A binder at this site on a DUF6471 domain-containing protein from Alphaproteobacteria has to satisfy two kinds of chemistry at once. Nonpolar side chains on a helix need covering, while the neighbouring strand presents backbone hydrogen-bonding groups and a mixture of charged and hydrophobic residues.

Target sequence: MSDVDAMYQTRAKNILKAELKRRGLTYRELAERLTNLGSPESERNLTNKISRGSFTTAFFIMCMDAIGAKDVQLA

Starting nanobody: EVQLLESGGGLVQPGGSLRLSCAASGRIDILPYMAWFRQAPGKERELVSEIDRSGSTNYADSVKGRFTISRDNSKNTLYLQMNSLKPEDTAVYYCNAVRRTRRRLRFYWGQGTLVTVSS

Predicted starting complex, target first:
């Protein structure tokens, strides 16, 4: 993994974690919301994806949609 | 503000072709990411194809070789050429874009355009 890839993965991870914390949402609640929007996700798989920061752009976008985040601050 | 308007959906027979368009309007400085998602009734919403500002693309396995994503930077318009259509491609197709300003990411979705593949 290049330094550039690590930097982008870390940035997206930090944004997602910050938005969840700001909204008081747990990983379980995010997984439930993703599933309700038609993107099935277990809490275990979600936790692994977020901790590793290796999720796709599409996954990140679906997470933002699930929590109602239409506008997020860059870290 | 950015507004996304999809067009080009319709009814087509299996094996047919359609071309979807998504026009992005408003104050559009940079669109580093645009994509097509789709959702069939009772099914999960899924990524169909995505394209970044450099023109790098990615496709869902189920559409590789049949669908081609492209963008016209001068018009800020996203296209999806859909060939060899199958009944499994029936869905509402949604345009998605991410806009980046200095300190913000903003996420946009179109209202969707219906594609029905049926004999």
């Amino acid at each position: 993994m290049s330094d550039v890839d690590a930097m982008y993965q870390t940035r997206a991870k930090n944004i997602l974690k910050a938005e969840l914390k700001r909204r008081g949402l747990t990983y379980r609640e995010l997984a439930e919301r993703l599933t309700n929007l038609g993107s099935p996700e277990s809490e275990r798989n979600l936790t692994n994806k977020i901790s590793r920061g290796s999720f796709t752009t599409a996954f990140f976008i679906m997470c933002m949609d699930a929590i109602g985040a239409k506008d997020v601050q860059l870290a | 503000e950015v507004q996304l308007l999809e067009s080009g959906g319709g009814l087509v027979q299996p094996g047919g072709s359609l071309r979807l368009s998504c026009a992005a309007s408003g104050r559009i400085d940079i669109l580093p990411y645009m994509a097509w998602f789709r959702q069939a009734p009772g099914k999960e919403r899924e990524l169909v194809s995505e394209i970044d500002r450099s023109g790098s693309t990615n496709y869902a396995d189920s559409v590789k070789g049949r669908f081609t994503i492209s963008r016209d930077n001068s018009k800020n318009t996203l296209y999806l050429q859909m060939n060899s259509l199958k009944p499994e491609d029936t869905a509402v197709y949604y345009c998605n874009a991410v806009r980046r300003t200095r300190r913000r990411l903003r996420f946009y979705w179109g209202q969707g355009t219906l594609v029905t593949v049926s004999s």

Residues are numbered sequentially along each chain, without an antibody numbering scheme. In the starting complex, the binder's CDR3 pairs with the target backbone at K70, V72 and L74, while CDR1 and the framework meet the helix around target I61. All structures and outcomes here are computational predictions, untested by experiment. Each variant is made from and compared with the reference, the best design so far.

## Variant 1: F107N

F107N makes the modelled interaction much weaker. The binder's phenylalanine lies against target F60, I61, M64, K70 and V72, and its backbone hydrogen-bonds to K70. With asparagine, no reliable complex emerges, plausibly because a small amide cannot cover this largely nonpolar patch.

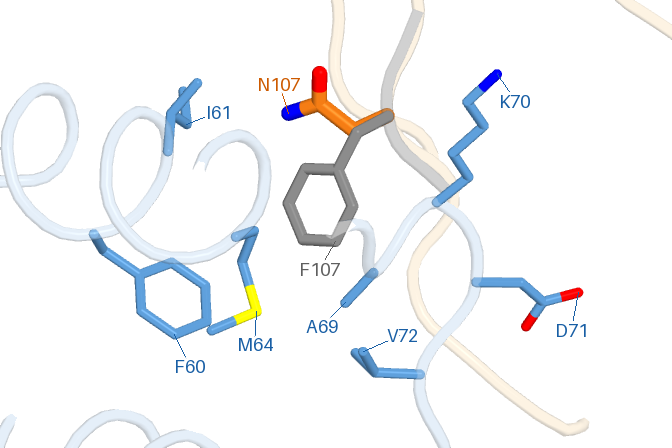
F107N overlaid on the reference pose near target F60, M64 and V72, with the old side chain gray, the new one orange and target residues blue. The close-ups each come from a single predicted structure, whose polar contacts are dashed; the text follows the consensus of the predictions, so the two can differ.

## Variant 2: V98K/R104T/R106W

With V98K/R104T/R106W, the predicted interaction weakens sharply. In the reference, binder V98 touches target I61, and both arginines form salt bridges with target D71. The variant's placement is uncertain; a charge beside I61 or the loss of the bridges could be responsible.

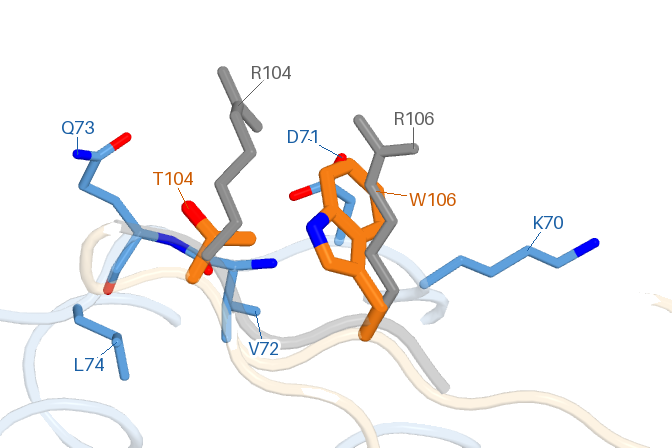
R104T and R106W superimposed on the reference pose along target K70 to L74.

## Variant 3: F107S

F107S also greatly weakens the modelled interaction, leaving no dependable binding geometry. Serine is probably too small and polar to replace the ring against target F60, M64 and V72.

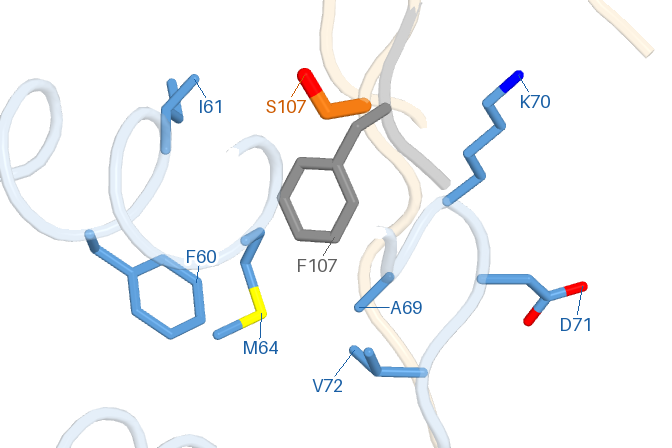
F107S placed on the reference pose near target F60, M64 and V72.

## Variant 4: R106T

After R106T, the modelled interaction is essentially unchanged, and the reference stands. Threonine gives up the salt bridge to target D71 but still touches that residue, while binder F107 loses its packing against target K70. This bridge appears dispensable.

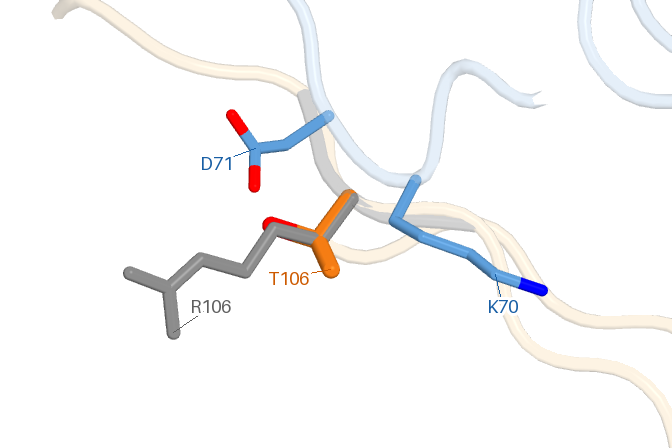
R106T beside target K70 and D71.

## Variant 5: Y33R

The CDR1 replacement Y33R yields a far weaker predicted interaction. Tyrosine rests on target T57 and I61, whereas the arginine variant cannot be positioned with confidence. A flexible, charged side chain likely covers this helical surface poorly.

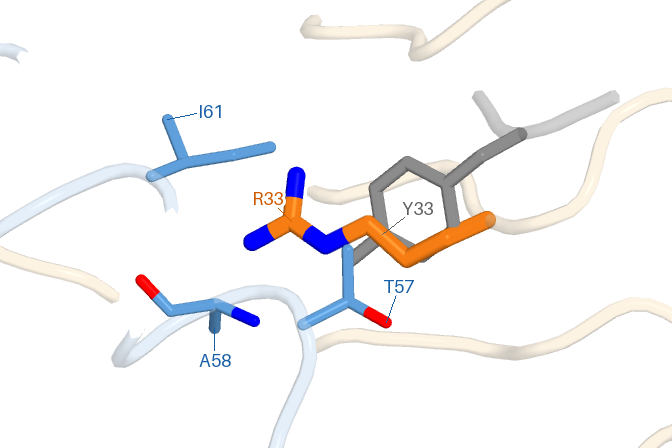
Y33R near target T57, A58 and I61.

## Variant 6: R100G

R100G weakens the modelled interaction. The binder's arginine sits near the like charge of target R11 but also packs against target L74, and glycine keeps no consistent contact. Lost packing or added loop flexibility may outweigh any relief from repulsion.

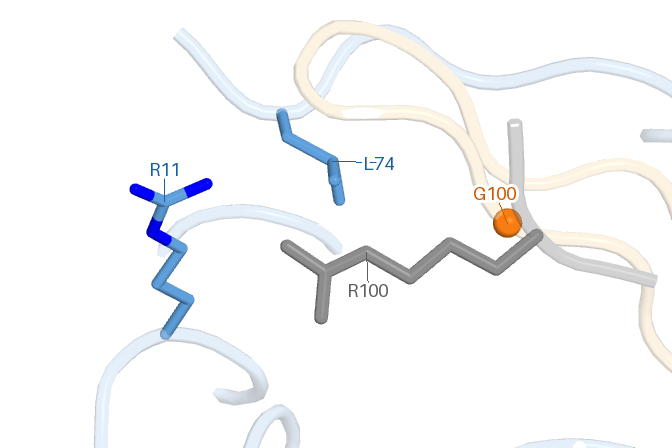
R100G with target R11 and L74.

## Variant 7: R106Y

R106Y strengthens the modelled interaction, and this variant becomes the reference. Tyrosine lies against target D71 without the former salt bridge. Binder R104 gains contact with target Q73, while binder F107 loses contact with target I61. Since threonine was neutral here, the benefit may come from the ring's broader surface.

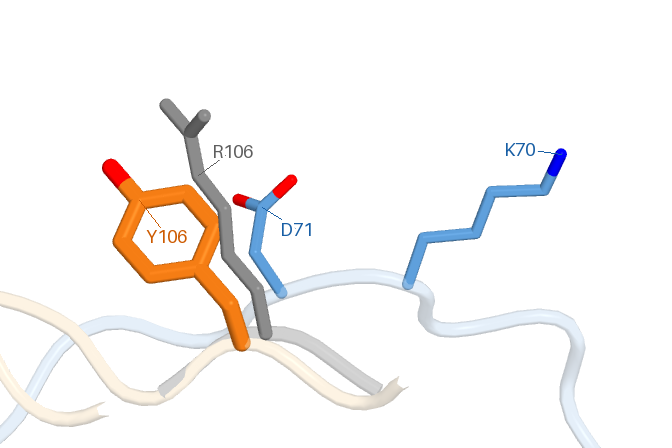
R106Y beside target K70 and D71.

## Variant 8: D52R

The predicted interaction holds roughly level with D52R, which is not retained. This CDR2 position exchanges contact with target V4 for a salt bridge to target D5 and a hydrogen bond to target T57. Other contacts shift too, with binder F107 regaining target I61 as binder V98 loses it. The cost of desolvating polar groups may offset the new bonds.

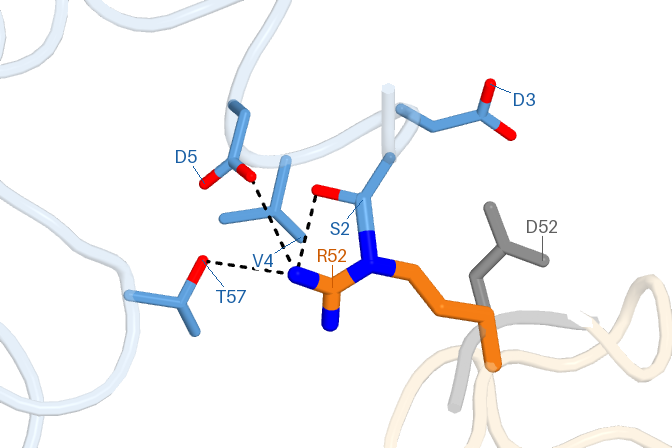
D52R near target V4, D5 and T57.

## Variant 9: Y33L

Y33L leaves the modelled interaction much weaker. The reference tyrosine touches target V4, T57 and I61, but leucine supports no convincing arrangement. Hydrophobicity alone seems insufficient, suggesting a need for tyrosine's shape or hydroxyl.

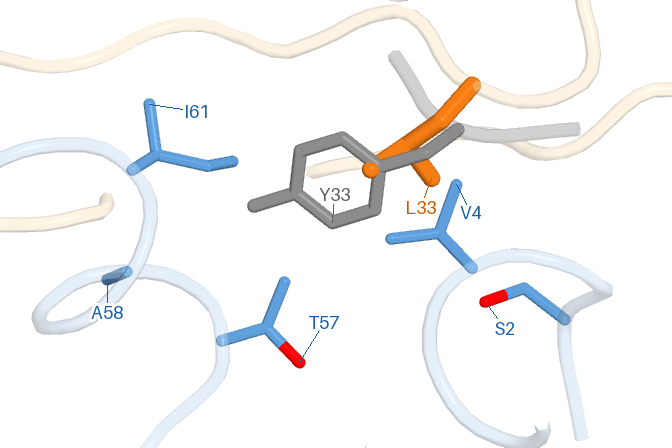
Y33L with target V4, T57 and I61.

## Variant 10: L105F

The modelled interaction gets weaker with L105F. Phenylalanine preserves the backbone hydrogen bond to target V72 and the packing against V72 and L74, but touches target M7 instead of Y8. The contacts explain little, though the rigid ring may fit less comfortably.

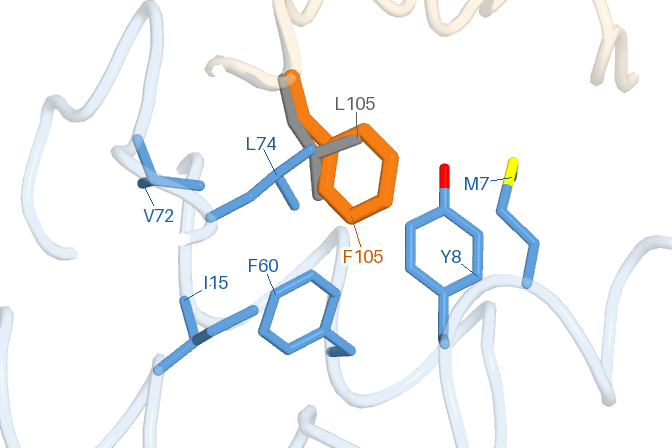
L105F among target M7, Y8, V72 and L74.

## Variant 11: P32G/S56N/F107P

Combining P32G/S56N/F107P severely weakens the predicted interaction and leaves the complex unresolved. Binder P32 only grazes the target, and S56 makes no lasting contact. Proline at 107 is the likeliest cause, although not isolated: it lacks both the aromatic ring and a backbone NH for pairing with target K70.

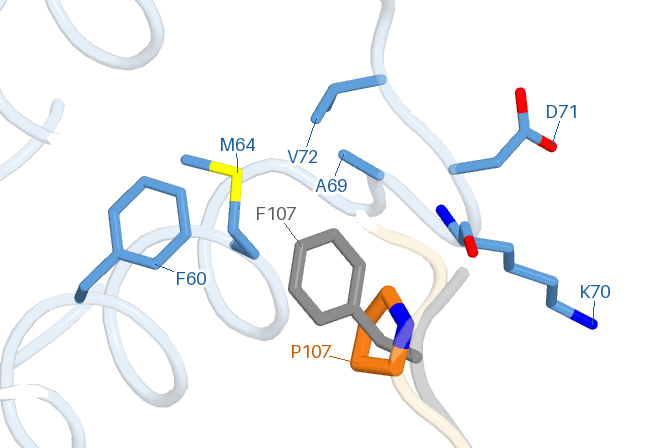
F107P overlaid on the reference pose near target F60, M64 and K70.

## Variant 12: Y33H/L105I/Y106A

A much weaker modelled interaction follows Y33H/L105I/Y106A, with no trustworthy placement. In the reference, binder Y33 covers target T57 and I61, while binder L105 and Y106 meet target V72 and D71, respectively. Helix and strand contacts are disturbed together, so their contributions cannot be separated.

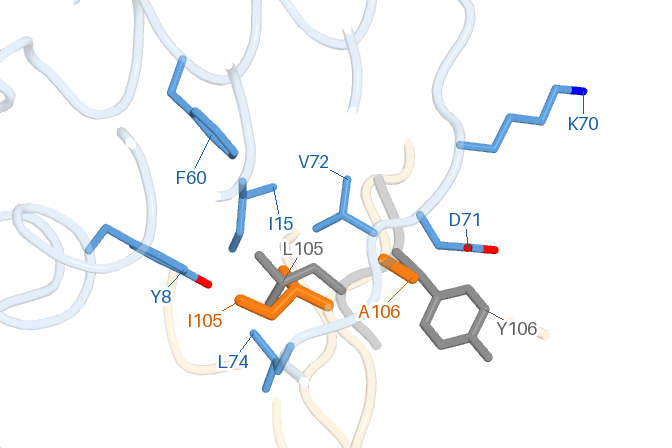
L105I and Y106A near target D71, V72 and L74.

## Variant 13: D52I/N96W/V98I

D52I/N96W/V98I makes the computed interaction far weaker. Binder D52 originally touches target V4, and binder N96 and V98 both touch target I61. Tryptophan might crowd the helix, but without a well-defined complex this remains conjecture.

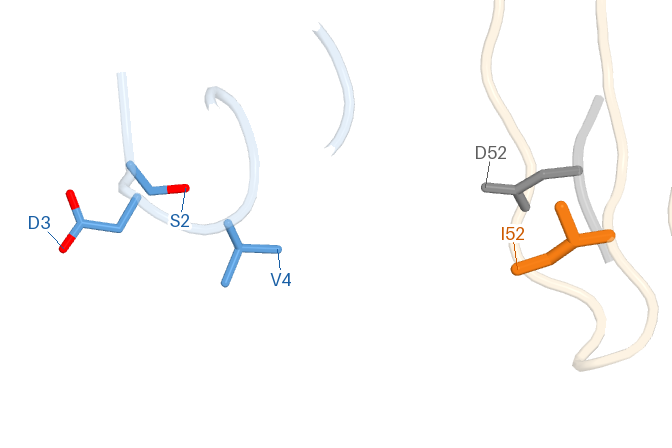
D52I beside target S2, D3 and V4.

## Variant 14: F107Y

With F107Y, the modelled interaction becomes much weaker and the binder's position uncertain. Only a hydroxyl is added to the ring that meets target F60, M64 and V72. The site probably lacks either room or a polar partner for it.

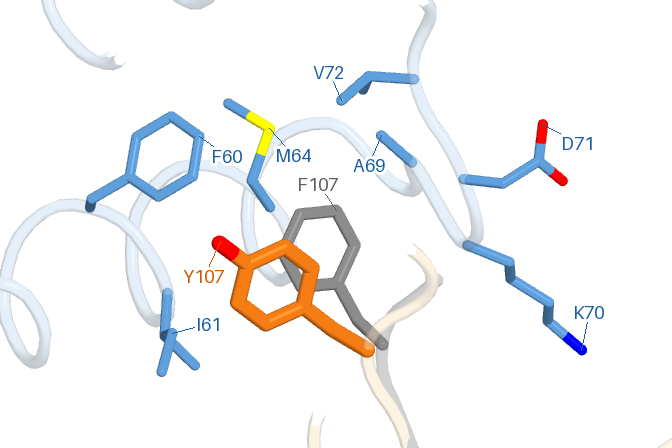
F107Y superimposed on the reference pose near target F60, M64 and V72.

## Variant 15: D52I/N58I/R104T

The predicted interaction weakens greatly under D52I/N58I/R104T. Neither isoleucine steadily engages the target, whose N-terminal residues lay beside binder D52 and N58. Threonine still touches target D71 and hydrogen-bonds to target Q73, but the salt bridge disappears, as does contact between binder N96 and target I61. Any of these losses could contribute.

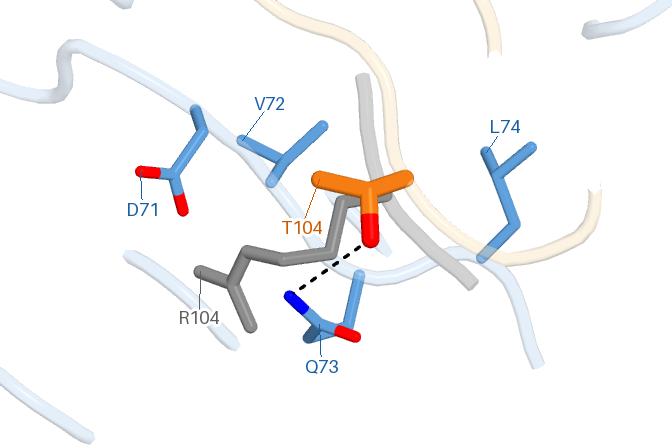
R104T along target D71 to L74.

## Variant 16: R103Y/L105I/F107L

R103Y/L105I/F107L produces a far weaker modelled interaction, with no credible binding mode. These binder positions form backbone hydrogen bonds with target L74, V72 and K70, respectively. The new residues could in principle do likewise, so the pairing may depend on side-chain fit.

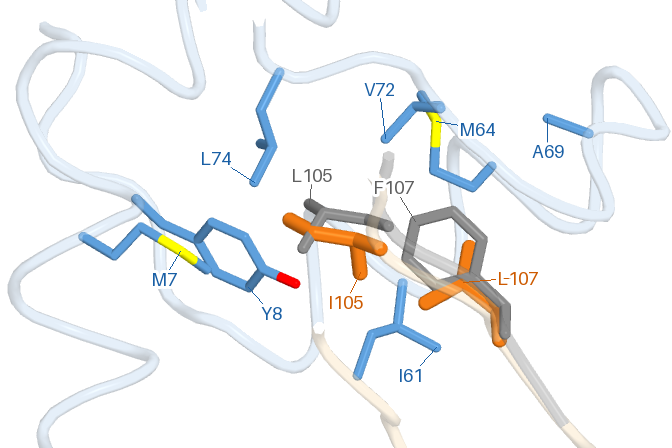
L105I and F107L near target M64, V72 and L74.

## Variant 17: D52R/V98I/R100E

With D52R/V98I/R100E, the modelled interaction gets stronger, and all three replacements enter the reference. Binder R52 trades contact with target V4 for a hydrogen bond to target T57, and binder I98 stays on target I61. Binder E100 retains the packing against target L74 that glycine lost, while removing the like charge beside target R11. Binder E50 also no longer approaches the like-charged target D5. Reduced repulsion is a plausible explanation, but no single replacement can be credited, and D52R alone was neutral.

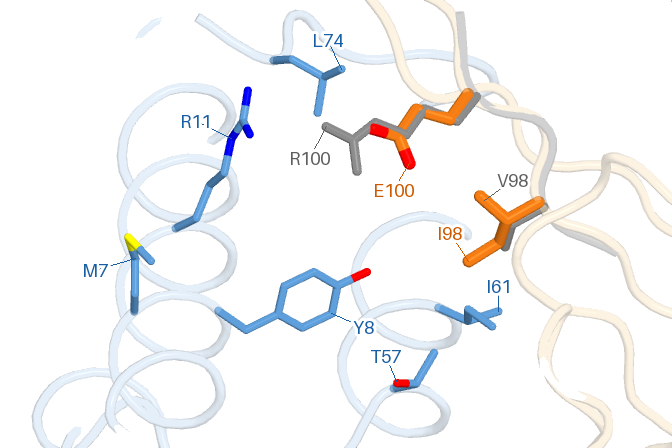
R100E and V98I with target R11, I61 and L74.

## Variant 18: R52Q/R104G/L105N

R52Q/R104G/L105N sharply weakens the predicted interaction, and no reliable geometry remains. The replaced residues supplied a hydrogen bond to target T57, a salt bridge to target D71, and packing against target F60, V72 and L74. Asparagine seems ill suited to that nonpolar cluster, though all three changes may matter.

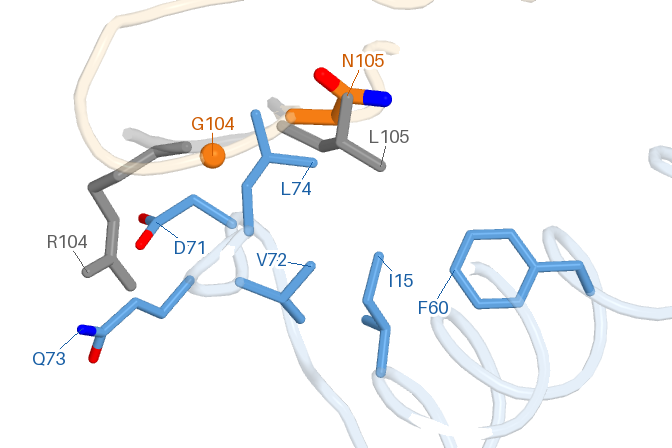
L105N and R104G placed on the reference pose near target F60, D71 and V72.

## Variant 19: E50S

After E50S, the modelled interaction is much weaker and the complex poorly defined. Binder E50 only brushes target T57, so its direct contacts do not explain the loss.

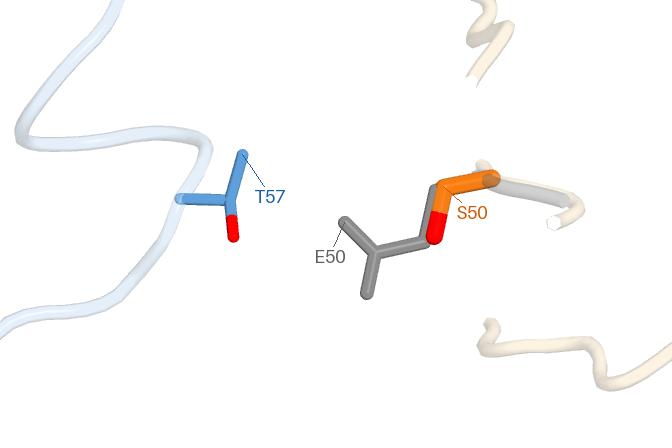
E50S overlaid on the reference pose beside target T57.

## What the predictions favor

The best design is variant 17, carrying D52R/V98I/R100E/R106Y. Its modelled interaction is much stronger than that of the starting nanobody, although the interface is predicted with only moderate confidence.

Final sequence: EVQLLESGGGLVQPGGSLRLSCAASGRIDILPYMAWFRQAPGKERELVSEIRRSGSTNYADSVKGRFTISRDNSKNTLYLQMNSLKPEDTAVYYCNAIRETRRRLYFYWGQGTLVTVSS

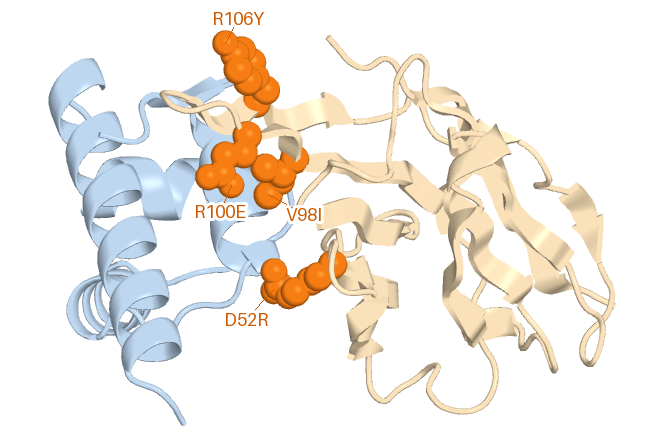
The final complex, with the target pale blue, the binder pale orange and side chains that differ from the start as orange spheres.

The predictions favor a CDR3 that pairs with the target strand through binder positions 103, 105 and 107, with leucine at 105 and phenylalanine at 107 covering target F60, M64, V72 and L74. Against the helix, they favor binder Y33, accompanied by framework F37, L47 and W109, which were never varied.

Around this core, the preferred binder has tyrosine at 106, arginine at 104 bridging to target D71, and a residue at 100 that reaches target L74 without repelling target R11. Support for binder R52, I98, E100 and R104 comes only from combined replacements. The predictions argue against polar groups at binder position 107, even one hydroxyl, and against arginine or leucine at 33, phenylalanine at 105, glycine at 100 and serine at 50.